Q: A glutamate on one strand of the target is ringed by arginine and tyrosine side chains from a modelled nanobody. The target is an RNA-binding S4 domain-containing protein from Alteromonadales, possibly just one domain of it.

Target sequence: MTESIRLDKFLWAARFAKTRSVARDLVQSGKVTVNGQKVKPAKTVQVGDLVKCPRGYDVYEIEILALSEQRRSAQEAAKLFQETTESQTKREAQAELRKLNALYNPHPDTKPDKKQRRDLLKFKNS

Starting nanobody: DVQLQASGGGSVQAGGSLRLSCVASQNIANIDRLGWYRQVPGSQRERVALIRNDDIEYAGSVEGRFTISRDNAKNSIYLQMNNLKPEDSAVYYCRALIGENYWGQGTQVTVSS

Predicted starting complex, target first:
Amino acid sequence: MTESIRLDKFLWAARFAKTRSVARDLVQSGKVTVNGQKVKPAKTVQVGDLVKCPRGYDVYEIEILALSEQRRSAQEAAKLFQETTESQTKREAQAELRKLNALYNPHPDTKPDKKQRRDLLKFKNS
Amino acid sequence: DVQLQASGGGSVQAGGSLRLSCVASQNIANIDRLGWYRQVPGSQRERVALIRNDDIEYAGSVEGRFTISRDNAKNSIYLQMNNLKPEDSAVYYCRALIGENYWGQGTQVTVSS
Repeated sequence: MTESIRLDKFLWAARFAKTRSVARDLVQSGKVTVNGQKVKPAKTVQVGDLVKCPRGYDVYEIEILALSEQRRSAQEAAKLFQETTESQTKREAQAELRKLNALYNPHPDTKPDKKQRRDLLKFKNS
Repeated sequence: DVQLQASGGGSVQAGGSLRLSCVASQNIANIDRLGWYRQVPGSQRERVALIRNDDIEYAGSVEGRFTISRDNAKNSIYLQMNNLKPEDSAVYYCRALIGENYWGQGTQVTVSS
């Protein structure tokens, strides 16, 4: 049997939200997923789960490395998770996409290539 | 729905080797996240090795000694454990992420000095 805690408590302890109430609201907004699925704040999480969560203008994907029911220093909180390489790569691609979107004024002679179009569609659907 | 059957644990003297196996009840060729974790009583389960897409990661304490691999034809994941130390004693669990986290039942590894 695997130890687990509530998602909203984890997000607060890991410092993705300043309070439990903010963590709950964040999950209820539908922008947080666990293992690719939208969940409720009361959903429990365990070591190994993948959590996708907005932070500022970015979306981070992390793997839970350890559980804590207490909110400690930023240094200790950072030990609870590891951002995936996919998350880092996706954030870089999204930054580039934002630059491309800023460059695409109404100019019908150029279109995004196939890769850029897939990235736009993935961004819109996430 | 997805079942993982872990095997290959046992007792071995320090410096020895063991090979853990994990057989999945369904095709694993398209599973993006496969891994091995371990747990000692009173502690949280810790990640030992991860296959993610084309990349492999190891816990620092086992890097250079353990090798994770997969055989898609046999729906199997392996952990080759060399130069075992008493600190490696634990129950080892295989893991597959297929919409949800699925865990094997665990296999005990005991390393005596």

How do the two fit together?

A: All the structures and outcomes here come from computation, with nothing measured. Numbering runs sequentially along each chain, without an antibody scheme. That glutamate is target E63, which forms salt bridges with binder R33 and R47 and a hydrogen bond with binder Y37. The binder's CDR3 loop lies against target N35 and the stretch from G48 to L50, while CDR2 faces the helical target residues T85 and E86. Each mutant is made from the template, the best design so far, and compared with it.

Q: If we swap in N101Y in CDR3, does the binder hold onto the target any differently?

A: Yes, it is predicted to lose much of its hold. Binder N101 hydrogen-bonds to target D49 and the backbone of target G48. With tyrosine, no reliable placement of the binder emerges, so its contacts cannot be described. The ring may be a poor fit where a small amide sat. The template stays.

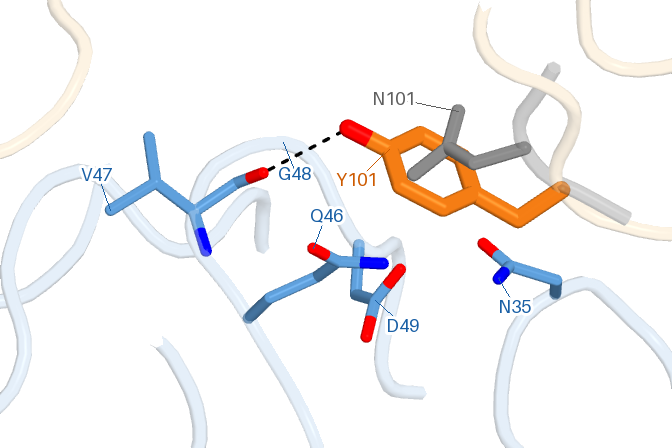
N101Y near target G48 and D49, with the old side chain gray, the new one orange and target residues blue. In every panel, a dashed line is a polar contact in that particular model; the text follows the consensus of the predictions, so the two can differ.

Q: With N101Q, does the binder become less sticky toward the target?

A: No, it is predicted to become stickier. Q101 keeps the hydrogen bond to target D49, rests against G48 and now bonds to the backbone of V47 instead. Glutamine carries the same amide one carbon farther out, and that reach probably lets it settle better along the target's chain. This mutant becomes the template.

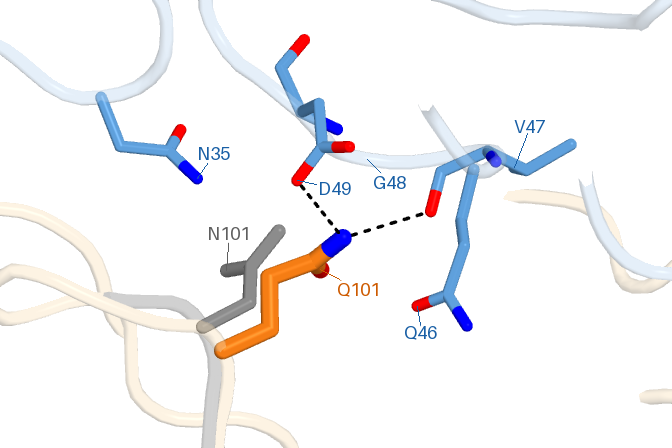
N101Q beside target V47, G48 and D49.

Q: If A29S went into CDR1, would the complex be more or less stable?

A: About equally stable, in the prediction. Neither alanine nor serine makes lasting contact with the target here, so the added hydroxyl has no partner across the interface. A29 stays.

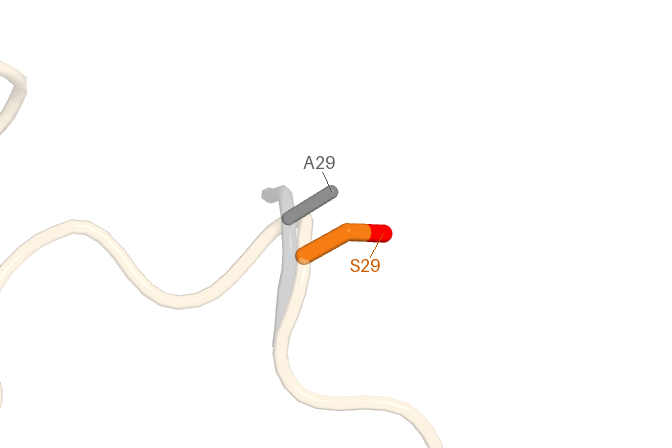
A29S, with no target residue near enough to draw.

Q: Does R52S in CDR2 do anything to binding at all?

A: Yes, it is predicted to strengthen it. Binder R52 hydrogen-bonds to target T85 and forms a salt bridge with E86, whereas serine only grazes E86. Meanwhile binder R47 gains contact with target L65. Giving up a salt bridge looks costly, but an exposed one may be worth little, and removing the long side chain may let the binder seat itself better. R52S joins N101Q in the template.

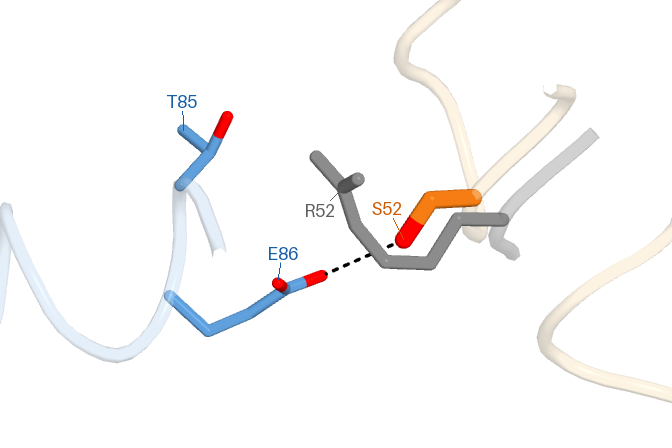
R52S facing target T85 and E86.

Q: With Q101L swapped in, does the binder hold on any differently?

A: Yes, its predicted hold loosens. Leucine lies against target D49, but its hydrocarbon side chain cannot reproduce glutamine's hydrogen bonds to D49 and the V47 backbone. Binder R33 picks up contact with target T84, which apparently does not make up for leaving those polar groups unpaired. Q101 stays.

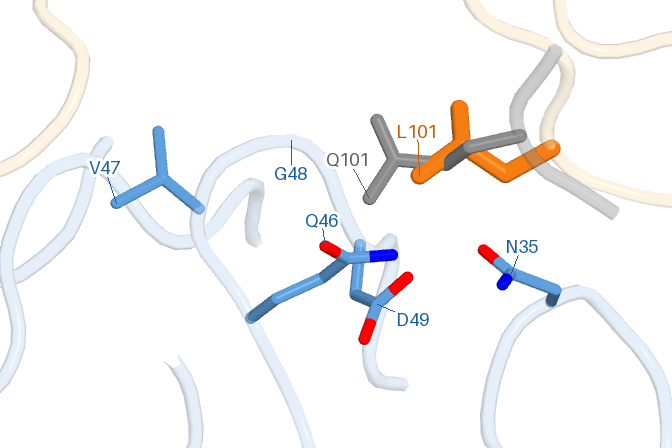
Q101L beside target V47, G48 and D49.

Q: Does Q101T make the binder less sticky?

A: Yes, far less sticky by prediction. Threonine still hydrogen-bonds to target D49, but it loses the V47 backbone and G48, and binder R47 parts from target L65. A bond to D49 alone seems insufficient, and this short, branched side chain probably lacks reach. The contacts leave unexplained why the drop exceeds leucine's. The template is unchanged.

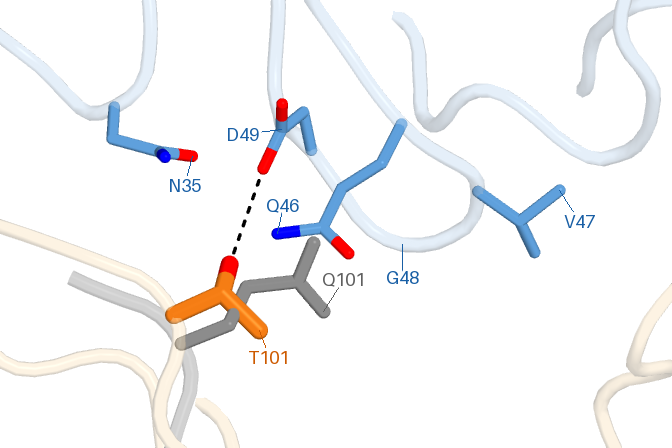
Q101T near target V47, G48 and D49.

Q: Would D55E in CDR2 leave the complex more or less stable?

A: Its computed stability is about the same. Binder D55 sits near target E86, negative charge against negative charge. The longer glutamate instead touches target T85 and hydrogen-bonds to it. That looks like a more comfortable arrangement, yet it brings no clear gain, so D55 remains.

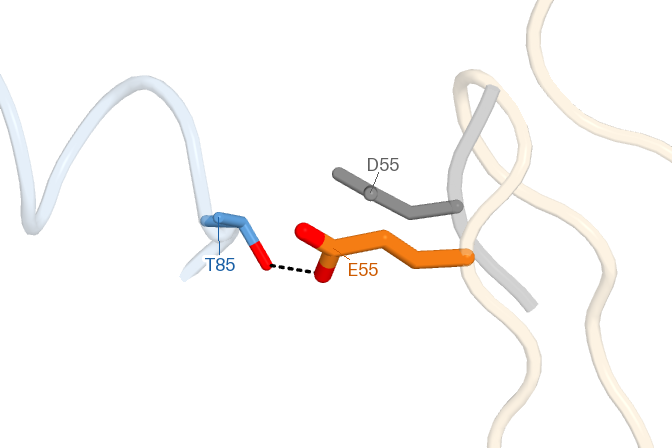
D55E next to target T85.

Q: Does L97I in CDR3 affect binding at all?

A: Yes, predicted binding weakens sharply. Isoleucine touches target N35 and L50 just as leucine does, but the whole binder shifts. Binder R33 trades its salt bridge with target E63 for bridges with E61 and E86, and binder D55 comes against E86. Binder Y37 leaves target V47, and binder Q44 loses its bond to the target L67 backbone. Isoleucine branches closer to the main chain, which may be enough to nudge the interface out of register. L97 stays.

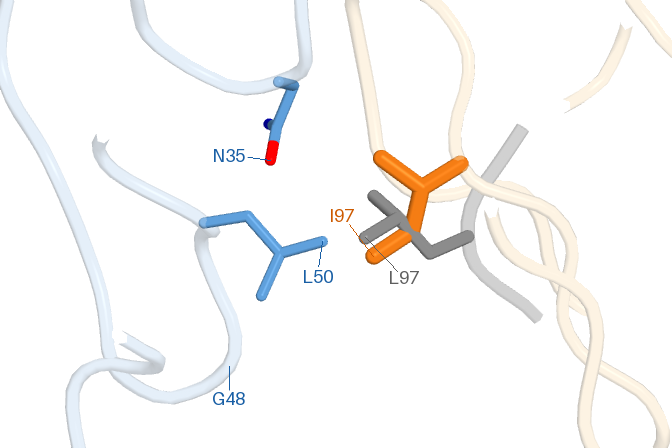
L97I among target N35, G48 and L50.

Q: If we put in S52P, does the binder's grip change?

A: Yes, it is expected to slacken. Serine's light touch on target E86 disappears, and proline makes no lasting target contact. Binder N53 also loses its hydrogen bond to target E86, binder E57 its bond to target Q82, and binder R95 its salt bridge with target E63. Proline restricts the backbone and lacks an amide hydrogen, so it may distort CDR2 and unsettle the neighbors. The template keeps serine.

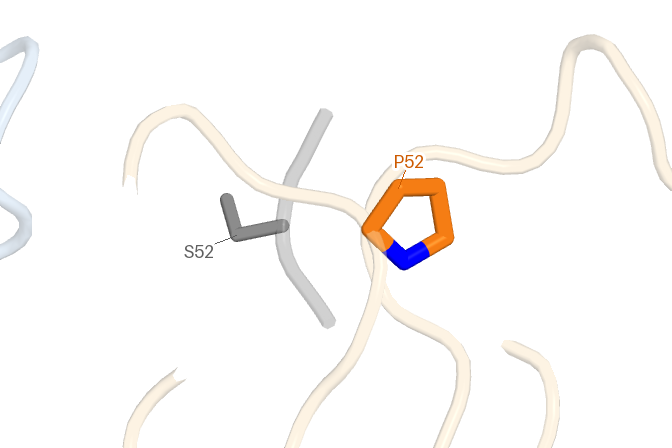
S52P, with the old binder laid onto the new pose and no target residue close enough to show.

Q: Is the binder less sticky with Q101K?

A: Yes, much less so in the prediction. Lysine might seem a natural partner for target D49, but the binder finds no dependable position on the target. Glutamine's amide can both donate and accept hydrogen bonds, while lysine's longer, charged side chain only donates and may not suit the spot. That is conjecture without a trustworthy structure. Q101 remains.

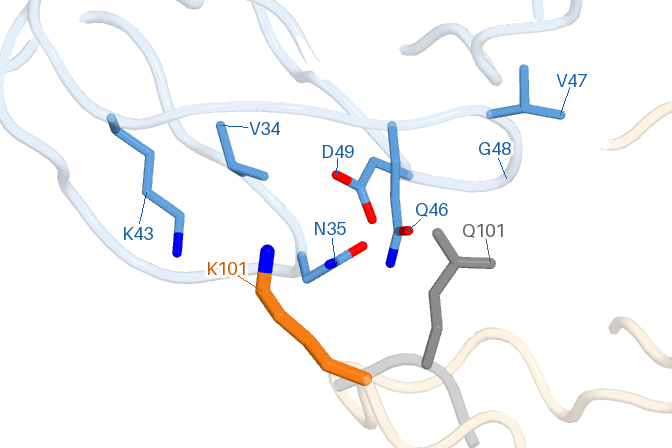
Q101K near target K43, V47, G48 and D49.

Q: If Q101N went into the current template, would the complex be more or less stable?

A: Less stable, as modelled. Asparagine returns to its original hydrogen bonds with target D49 and the G48 backbone, giving up the V47 backbone bond and the close fit against G48. The longer amide is thus favored with either arginine or serine at binder position 52, and it stays.

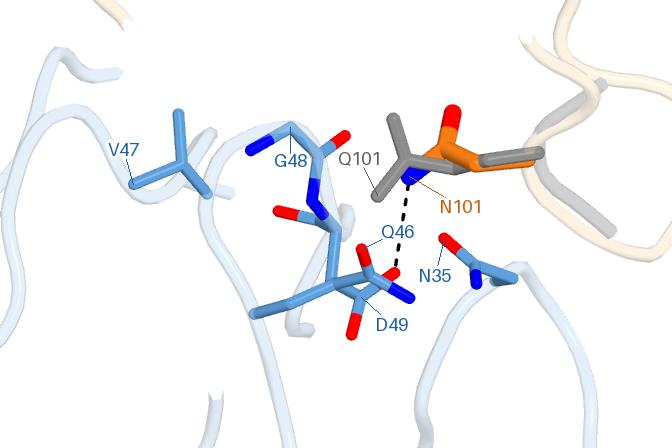
Q101N alongside target V47, G48 and D49.

Q: Does Q101Y do anything to binding?

A: Yes, it is predicted to weaken it greatly. Tyrosine only brushes target N35, Q46 and D49, with none of glutamine's hydrogen bonds. Binder R95 loses its salt bridge to target E63, and binder L97 leaves target N35. New contacts appear, including hydrogen bonds from binder Q39 to target E3 and binder R45 to target Q46, but they do not compensate. The ring seems to displace CDR3 rather than fit in. The template stands.

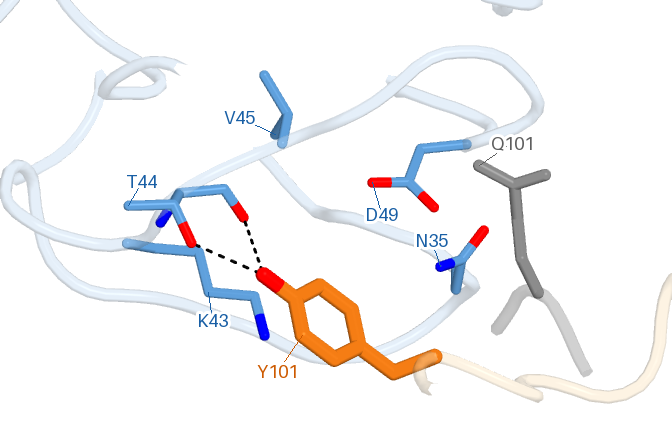
Q101Y near target N35, V45 and D49, with the old binder laid onto the new pose.

Q: If we swap in N53K in CDR2, does the binder hold on any differently?

A: Yes, it is predicted to hold on better. Binder N53 hydrogen-bonds to target E86, while lysine has no persistent target contact. Its neighbors move in: binder D54 settles against target T85, despite being near the like-charged E86, and binder E57 presses against target Q82. The loop may sit better, or the positive charge may ease repulsion between these acidic patches, but no direct lysine contact explains the gain. N53K enters the template.

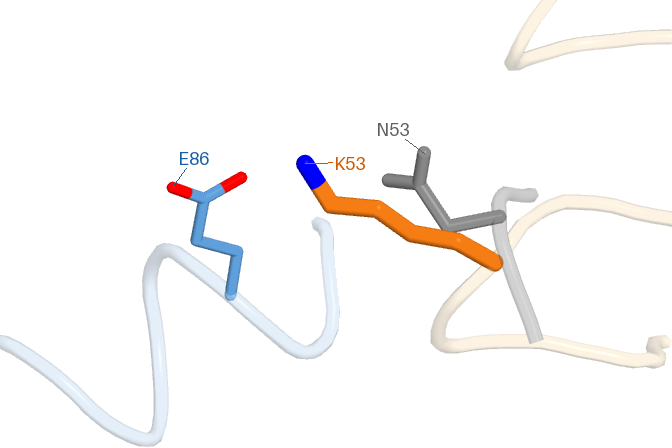
N53K with target E86.

Q: With D55H, does the binder become less sticky?

A: Yes, the prediction is less sticky. In this template, binder D55 hydrogen-bonds to target T85, whereas histidine merely leans on it. Binder E57 gains a bond to T85 but loses its close fit with target Q82, and binder D54 comes off T85. The stiff ring may undo the loop's new seating. D55 stays.

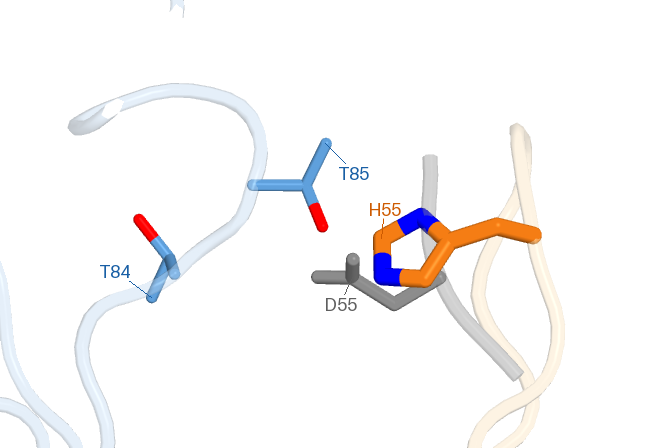
D55H beside target T84 and T85.

Q: Would the complex be more or less stable with D55Q?

A: About equally stable, according to the model. Glutamine replaces aspartate's hydrogen bond with one to the backbone of target T85. Taken with the glutamate and histidine mutants, this suggests that an acid or amide able to bond to T85 serves here, with charge mattering little. The change is not carried forward.

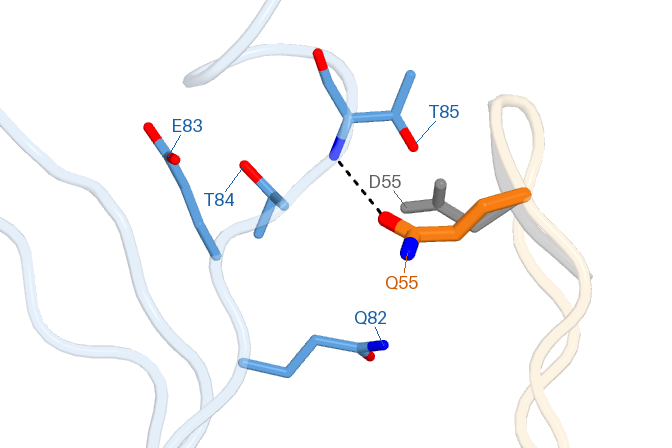
D55Q near target Q82, T84 and T85.

Q: Does G99A in CDR3 make any difference to binding?

A: Yes, it severely weakens predicted binding. Binder G99 only skims target N35, yet with alanine the model cannot place the binder with any certainty. Glycine may allow a backbone turn that alanine resists, or there may be no room for a methyl group. The contacts cannot distinguish these explanations. G99 is kept.

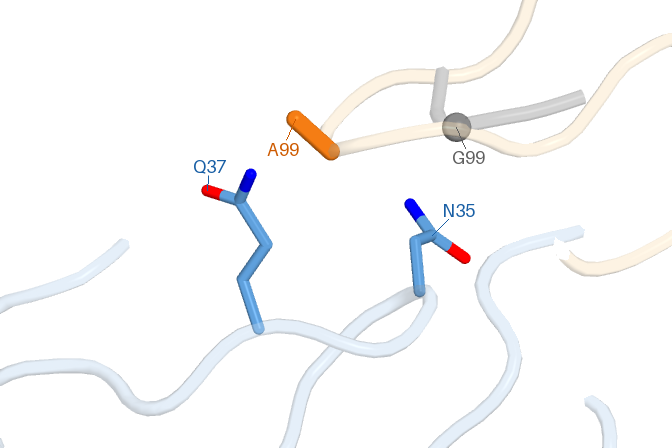
G99A near target N35 and Q37.

Q: With E57Q in CDR2, does the binder hold the target any differently?

A: Not really; the predicted hold is much as before. Both side chains lie against target Q82 and hydrogen-bond to it. That partner is uncharged, so shape and hydrogen bonding plausibly count for more than the negative charge. E57 stays.

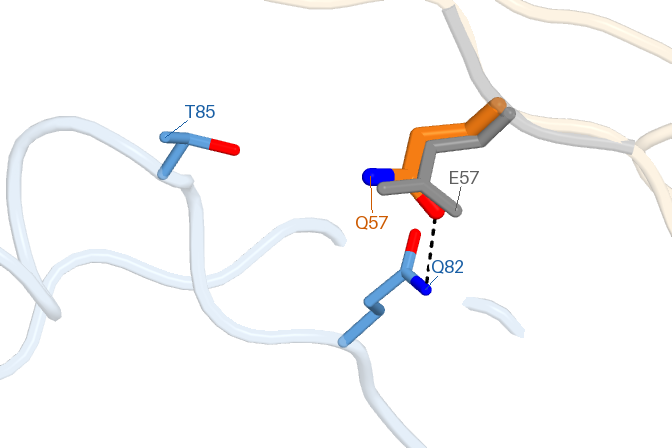
E57Q beside target Q82 and T85.

Q: Which design comes out best overall?

A: The one carrying R52S, N53K and N101Q. It is predicted to bind far better than the starting nanobody, and its interface is modelled with confidence.

Final nanobody: DVQLQASGGGSVQAGGSLRLSCVASQNIANIDRLGWYRQVPGSQRERVALISKDDIEYAGSVEGRFTISRDNAKNSIYLQMNNLKPEDSAVYYCRALIGEQYWGQGTQVTVSS

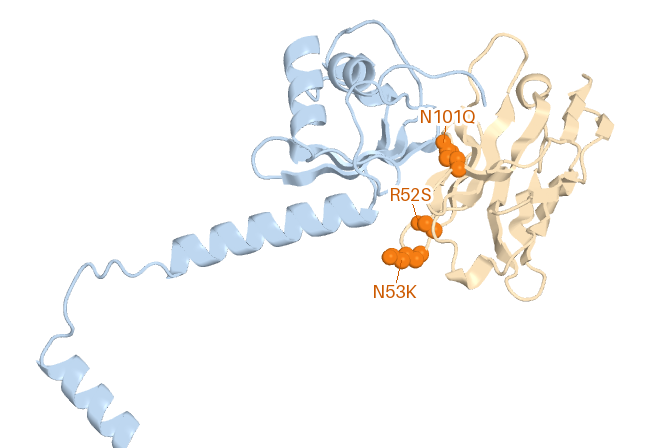
The whole final complex, with the target pale blue, the binder pale orange and the side chains that differ from the start as orange spheres.

Q: What does this target want from a binder?

A: The predictions favor positive and hydrogen-bonding partners around target E63, supplied by binder R33, R47, R95 and Y37, with binder Q44 bonding to the target L67 backbone. None of those positions is varied, so their value is inferred from contacts.

CDR3 is the most sensitive region tested. Position 101 does best with glutamine, whose amide reaches target D49 and the V47 backbone. Asparagine and leucine fall behind, and threonine, lysine and tyrosine fall far behind. Leucine at 97, against target N35 and L50, and glycine at 99 are worth preserving, since even conservative changes there are predicted to be very costly.

In CDR2, the predictions favor serine over arginine or proline at 52 and lysine over asparagine at 53, although both choices give up bonds to target E86. Positions 55 and 57 accept an acid or an amide that hydrogen-bonds to target T85 and Q82, respectively, while histidine at 55 is best avoided. Throughout, a change is best judged by how the whole binder sits, as well as by the contacts of its own side chain.